User: My starting design is a nanobody against a Trichlorobacter VapC family toxin, from a type II toxin-antitoxin system. How does it sit?

Target: MIVVLDASAAVGVTLMQPQAKPLISHLETASLVLTPDLFVSEVCNAFWKYRKANLLDREQAEQLLAMTLELPDRIESAADCYQEAFALAVRHQHPFYDTLYLVLARRHAATLLTIDKRLVALANSLEIQVAM

Starting nanobody: QVQLQESGGGLVQAGGSLKLSCTASGLTSSINAMGWFRQIARKKREFVASINLVLGITNYLDSVKGRFIISRDDAKNTLYLQMNSLKPEDTAVYYCAASKRLLRTRRPERYDYWGQGTQVTVSS

Here is the predicted structure of the unmutated complex.
Amino acid sequence: MIVVLDASAAVGVTLMQPQAKPLISHLETASLVLTPDLFVSEVCNAFWKYRKANLLDREQAEQLLAMTLELPDRIESAADCYQEAFALAVRHQHPFYDTLYLVLARRHAATLLTIDKRLVALANSLEIQVAM
Amino acid sequence: QVQLQESGGGLVQAGGSLKLSCTASGLTSSINAMGWFRQIARKKREFVASINLVLGITNYLDSVKGRFIISRDDAKNTLYLQMNSLKPEDTAVYYCAASKRLLRTRRPERYDYWGQGTQVTVSS
Repeated sequence: MIVVLDASAAVGVTLMQPQAKPLISHLETASLVLTPDLFVSEVCNAFWKYRKANLLDREQAEQLLAMTLELPDRIESAADCYQEAFALAVRHQHPFYDTLYLVLARRHAATLLTIDKRLVALANSLEIQVAM
Repeated sequence: QVQLQESGGGLVQAGGSLKLSCTASGLTSSINAMGWFRQIARKKREFVASINLVLGITNYLDSVKGRFIISRDDAKNTLYLQMNSLKPEDTAVYYCAASKRLLRTRRPERYDYWGQGTQVTVSS
């Protein structure tokens, strides 16, 4: 099936975090893994924070970053969906960044993979399929 | 940049066992998964087993579960396939493969490097 992968799930899988373990089977069986281009920025920032906190050395952070960015099959440009995402964000008074993931999931009838409880709640309120 | 060399194939009676080996050399640091595929004549390569080198997850073709065991010696960059209770339908050329991908490694198109293959023949 088609899935949309958010940064929290991707980083969690790569770092073997317990809350991301249930998502591994969904990723393994997916026919197509999609994500918006925001994903790249969010993943980079997450590993920058680990490096800044001395939880990873430079080589570890670079390797894990590269590994995490290989998880999606396709990275979709916000230029292709920003109008729908912005309308959704305004209508529901929600941050635009979250609605990029939701619009992509809705357009493809995909399941959203995330460990972010706030994004799960938003997805549920919009009747978008989500796995956790 | 990555070379894979299989060994351990051969002729065995039904019910017997073989252990295949695959040694990886070259720029192996980019490899996140390894697997075994098999092929009869000109048919498509069939997934047999895979191991994720980062997450430790193994996957098996349903018909080989409980009979085949994939494993890895990290120190030697060597992948193994222990094949037990062999059946004539297991006769094939077995290929070792390596992937830069972390997940979804049941599909041959997700593998970047391939060995030359080793013949396994199971007689009745």

Advisor: It has no reliable predicted placement on the toxin. All structures and binding effects here are computed, not measured in a laboratory. Numbering runs sequentially along each chain, not by an antibody scheme, and residues are the binder's unless marked as the target's.

User: In the first round, can the N32Y, R101K variant out-bind the start?

Advisor: Yes, it is predicted to, and a defined pose appears. Y32 in CDR1 rests against target M67, while K101 in CDR3 forms a salt bridge with target E70. An aromatic ring suits methionine's nonpolar side chain, though either replacement could explain the gain. This becomes the parent sequence, the best so far and the base for further replacements.

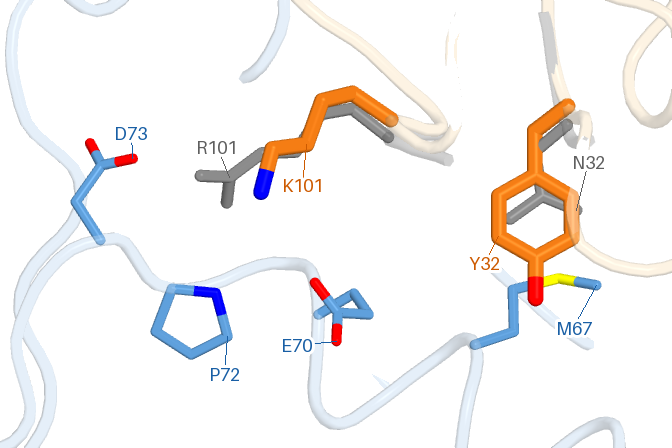
N32Y and R101K near target M67 and E70, with old side chains gray, new ones orange and target residues blue. The close-ups each come from a single predicted structure, whose polar contacts are dashed; the text follows the consensus of the predictions, so the two can differ.

User: Is R104H likely to make the binder stickier?

Advisor: No, it is predicted to be far less sticky. R104 in CDR3 lies against target L27, E28, A30 and V33, hydrogen-bonds to the backbone of target L71 and pairs with target D73. With histidine, no dependable pose remains, probably because it lacks arginine's reach and steady positive charge. R104 stays.

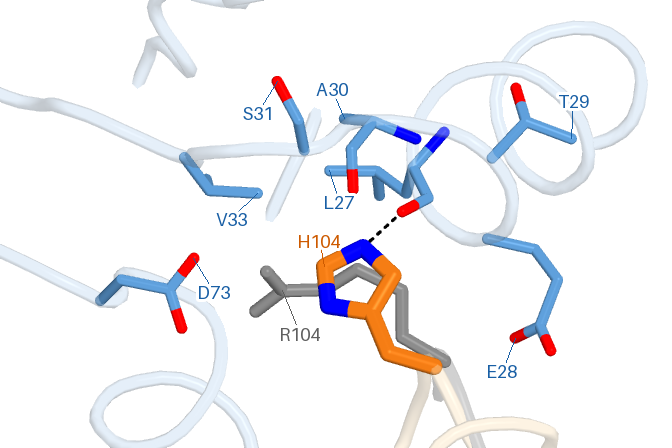
R104H beside target L27, E28, V33 and D73.

User: Does the V54A, N59H variant bind more tightly than the parent sequence?

Advisor: Yes, modelled binding is tighter, and both CDR2 replacements are kept. A54 touches target M67 as valine does. H59 retains the hydrogen bond to target E28 and adds packing against it, and L103 now meets that glutamate too. A snugger fit there may help, but neither replacement is tested alone.

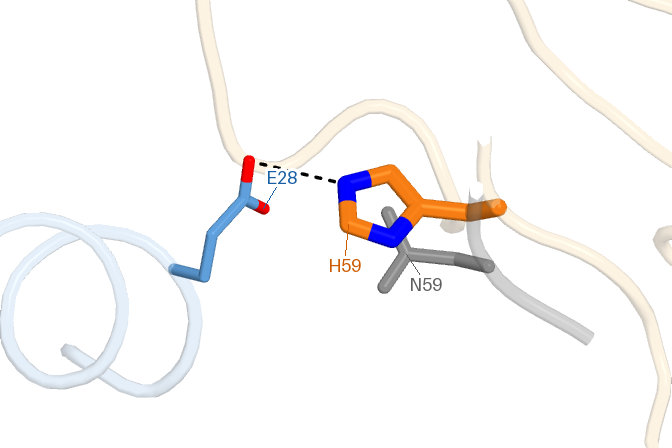
N59H beside target E28.

User: True or false: I57S binds less tightly than the parent sequence.

Advisor: True, predicted binding is weaker, so I57 stays. This CDR2 isoleucine leans on target I24 in a helix, whereas serine finds no lasting contact. H59 also loses its packing on target E28. R104 gains a hydrogen bond to the backbone of target L27, apparently too little to offset the lost hydrophobic contact.

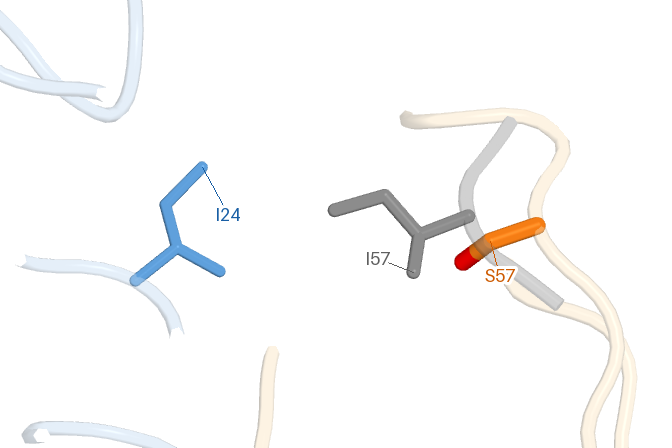
I57S beside target I24.

User: Would L102V with R110H leave binding unaffected?

Advisor: No, computed binding drops, and neither is kept. In CDR3, V102 still meets target M67 and L71, but H110 gives up arginine's salt bridge to target D73. K101 switches from target E70 to target D73. The disturbed charge pairing is a plausible cause, although the smaller valine may contribute.

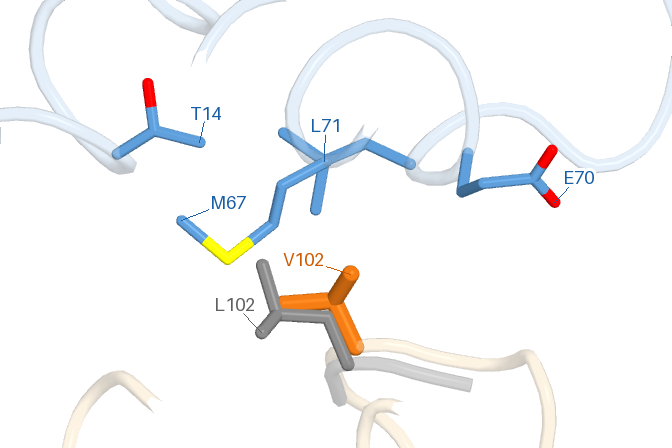
L102V near target M67 and L71.

User: Is it a worse binder after L55N and R104K?

Advisor: Yes, far worse in the prediction, with no settled pose. In the parent sequence, which stands, L55 in CDR2 covers target T14 and M16, and R104 pairs with target D73. Asparagine is more polar than leucine, and lysine keeps the charge without arginine's flat, hydrogen-bonding tip. Either difference could matter.

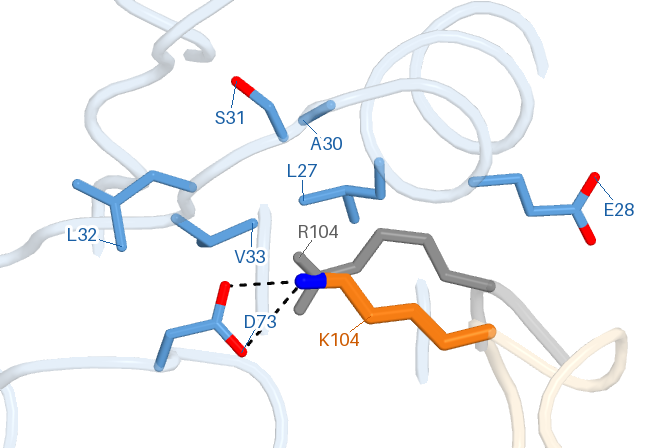
R104K near target L27, E28 and D73.

User: Can Y32N, I57T and R110K together out-bind the parent sequence?

Advisor: No, the variant is predicted to fall far short and is dropped. The original residues link Y32 to target M67 and E70, I57 to target I24, and R110 to target D73. The variant cannot be placed reliably, so its contacts cannot show which loss counts most.

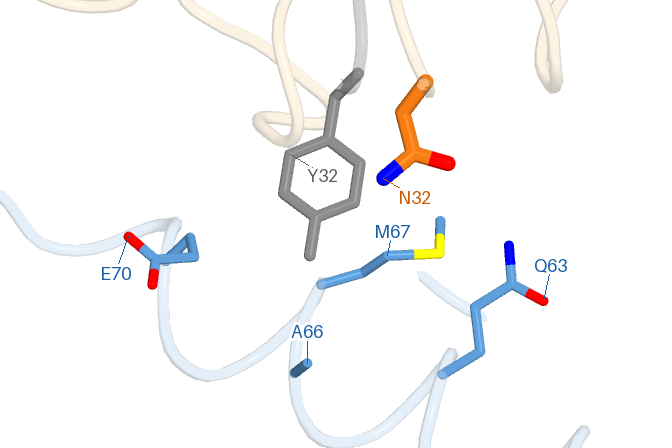
Y32N near target M67 and E70.

User: Are L55T and R104F likely to make it stickier?

Advisor: No, it is expected to be much less sticky, again without a clear pose, so the parent sequence stands. Threonine offers target T14 and M16 less nonpolar surface, and phenylalanine cannot form a salt bridge with target D73. This fits a need for arginine at 104, though only R104H isolates that position.

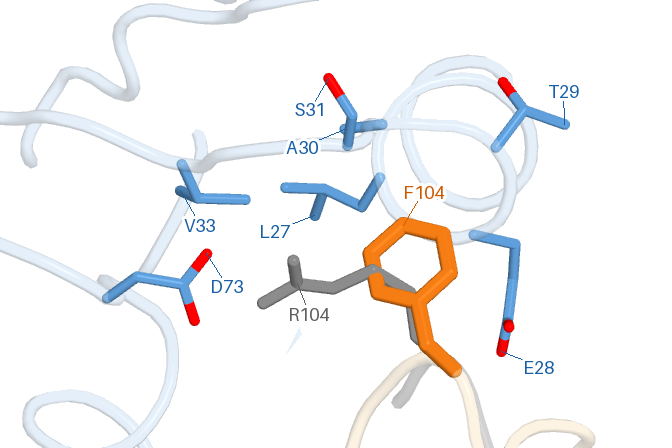
R104F near target L27, E28 and D73, with the variant laid onto the earlier design's pose.

User: Does the Y32T, L103N variant bind more tightly?

Advisor: No, predicted binding is far weaker, and neither is adopted. Y32 lies over target M67 and E70, and L103 in CDR3 nestles among the target's helical L27, E28 and L71. With small polar residues instead, the placement becomes uncertain, plausibly because too much hydrophobic packing disappears.

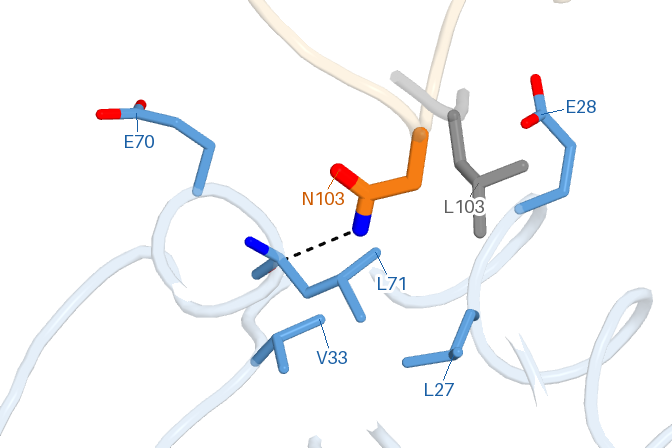
L103N among target L27, E28 and L71.

User: True or false: L102G with R107N weakens binding.

Advisor: True, modelled binding is much weaker, so both are discarded. Leucine contacts target M67 and L71, while glycine only grazes the methionine and may loosen CDR3. N107 loses arginine's hydrogen bond to the backbone of target A30. Despite some new contacts elsewhere, Y32 and K101 let go of target E70, and I57 leaves target I24.

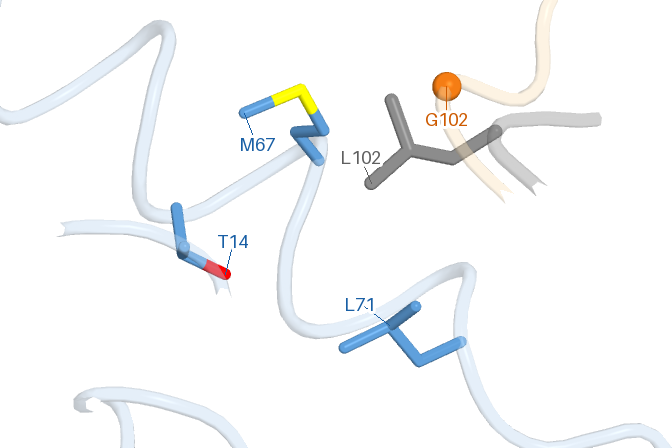
L102G near target M67 and L71.

User: Would L102P leave binding unaffected?

Advisor: No, predicted binding rises, and P102 joins the parent sequence. Proline keeps leucine's contacts with target M67 and L71 and adds target E70, while L55 now reaches target M67. Its ring probably fits this helix well and may also steady the loop.

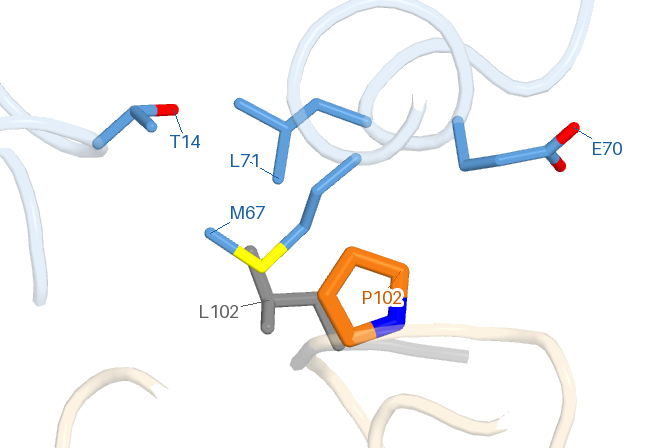
L102P against target M67, E70 and L71.

User: Is it a worse binder after N52S, A54Y and K100N?

Advisor: No, it is predicted to bind better, and all three carry forward. Y54 keeps alanine's contact with target M67 and extends to target Q63, packing and hydrogen-bonding there. S29 gains a backbone hydrogen bond to that glutamine and Y32 reaches target A66, though H59 loses packing on target E28. S52 gives up a faint contact with target M67, and position 100 brushes target E70 either way. Tyrosine looks the likeliest contributor, but this round does not isolate it.

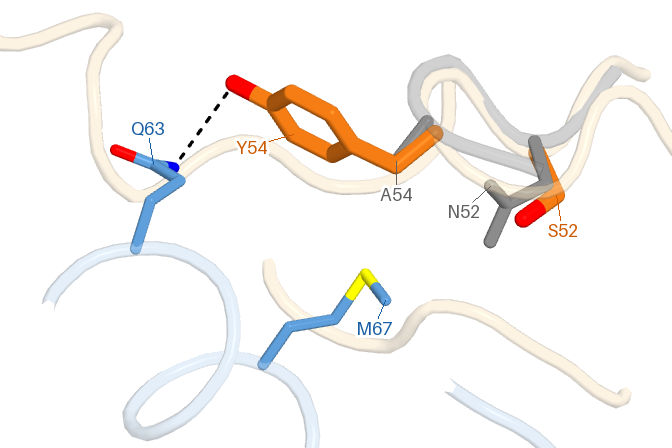
A54Y and N52S near target Q63 and M67.

User: Can the Y32A, P102V, R110I variant out-bind the parent sequence?

Advisor: No, it falls far short in the prediction and is set aside. A32 loses the ring's hold on target A66, M67 and E70, V102 retains only target M67, and I110 has no charge for target D73. Y54 also moves from target Q63 toward target T14, M16 and L64. Packing and charge pairing seem to suffer together.

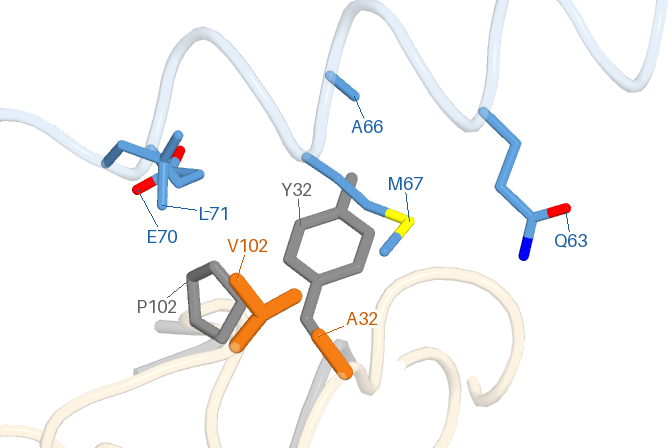
P102V and Y32A near target A66, M67, E70 and L71.

User: Are S29T and L103Q likely to make it stickier?

Advisor: No, it is computed to be far less sticky, so neither stays. T29 in CDR1 loses the backbone hydrogen bond to target Q63. Q103 still touches target L71 and bonds to its backbone, but leaves target L27 and E28, and the binder shifts. As with L103N, a polar amide may suit this leucine-lined spot poorly, though both come with another replacement.

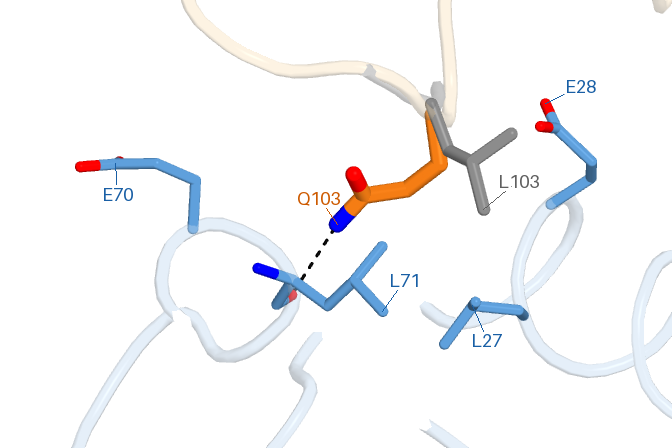
L103Q near target L27, E28 and L71.

User: Does the Y32M, I57P variant bind more tightly?

Advisor: No, modelled binding is far weaker, and the parent sequence stands. M32 holds target M67 but not target A66 or E70, suggesting that a flexible chain cannot stand in for the broad ring. P57 meets target E28 instead of target I24, and Y54 loses target Q63.

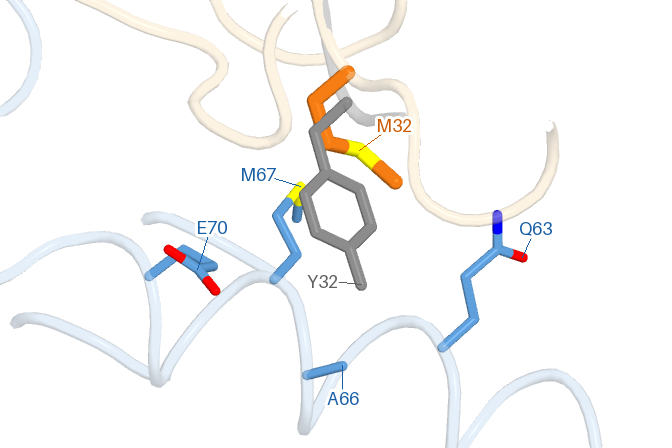
Y32M near target A66, M67 and E70.

User: True or false: I57D with P102A binds less tightly.

Advisor: True, far less tightly by prediction, so both are dropped. D57 only skims target I24, an unpromising neighbor for a charge. A102 keeps target M67 but loses target E70 and L71, presumably for lack of bulk. The hydrogen bonds from S29 and Y54 to target Q63 also go.

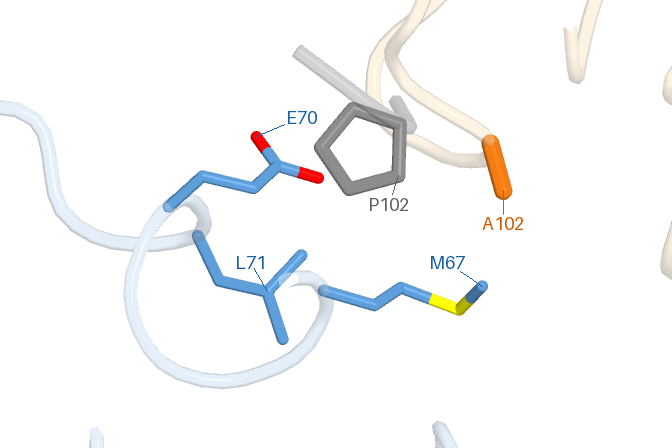
P102A near target M67, E70 and L71.

User: Would L55F, N100Q and P102T leave binding unaffected?

Advisor: No, binding is expected to drop, and none is kept. F55 trades target T14 and M67 for target V13, M16 and I24, and the pose moves. Q100 grazes target Q63 instead of target E70, while T102 has no stable contact. The new aromatic packing apparently fails to repay what is lost along the helix bearing target M67.

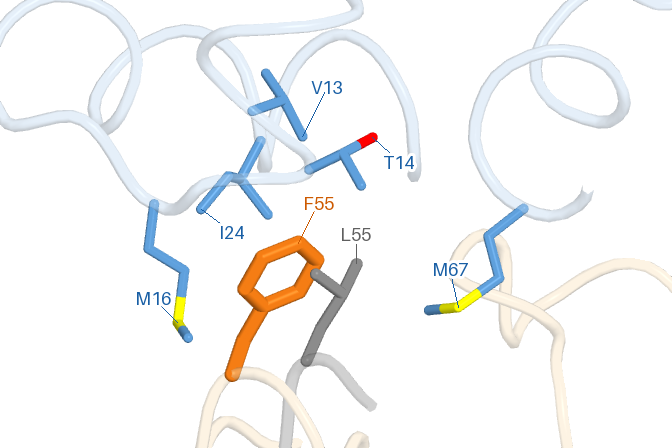
L55F among target V13, T14, M16, I24 and M67.

User: Is it a worse binder after I57T alone?

Advisor: Yes, it is predicted to bind worse, so I57 stays. Threonine only brushes target I24 and E28, although H59 regains packing on that glutamate. Threonine is branched like isoleucine, so this round and I57S suggest that the position needs a larger nonpolar surface.

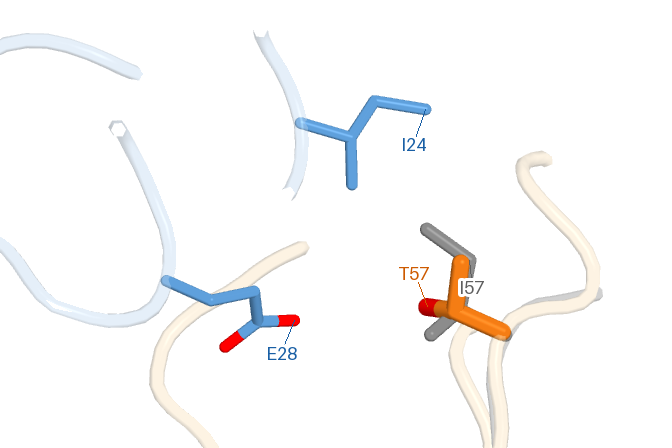
I57T beside target I24 and E28.

User: Which design comes out best, and what does this target want?

Advisor: The best carries N32Y, N52S, V54Y, N59H, K100N, R101K and L102P. It is predicted to bind far better than the start, with a confidently modelled interface.

Best design: QVQLQESGGGLVQAGGSLKLSCTASGLTSSIYAMGWFRQIARKKREFVASISLYLGITHYLDSVKGRFIISRDDAKNTLYLQMNSLKPEDTAVYYCAASNKPLRTRRPERYDYWGQGTQVTVSS

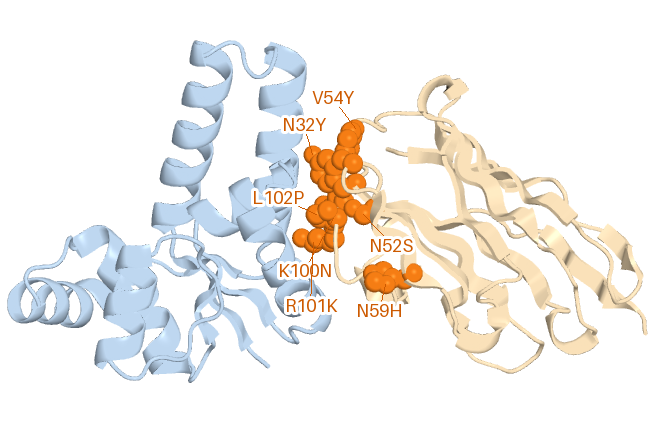
The whole final complex, with the target pale blue, the binder pale orange and side chains that differ from the start as orange spheres.

The predictions favor rings along the target helix from Q63 to L71: tyrosines at binder positions 32 and 54 and proline at 102, all gathered around target M67. Of these, only proline's gain is shown in isolation. They also favor aliphatic side chains nearby, with L55 on target T14 and M67, I57 on target I24, and L103 between target L27 and L71.

Around that patch, they favor positive partners for the target's acids: K101 for target E70, and R104 and R110 for target D73. Hydrogen bonds from H59 to target E28, and from Y54 and the S29 backbone to target Q63, complete the interface.

The clearest things to avoid are small polar residues at 57 and histidine in place of R104. Combined replacements also argue, less directly, against other substitutes for R104 or R110, removing the ring at 32 or 102, and making 55 or 103 polar.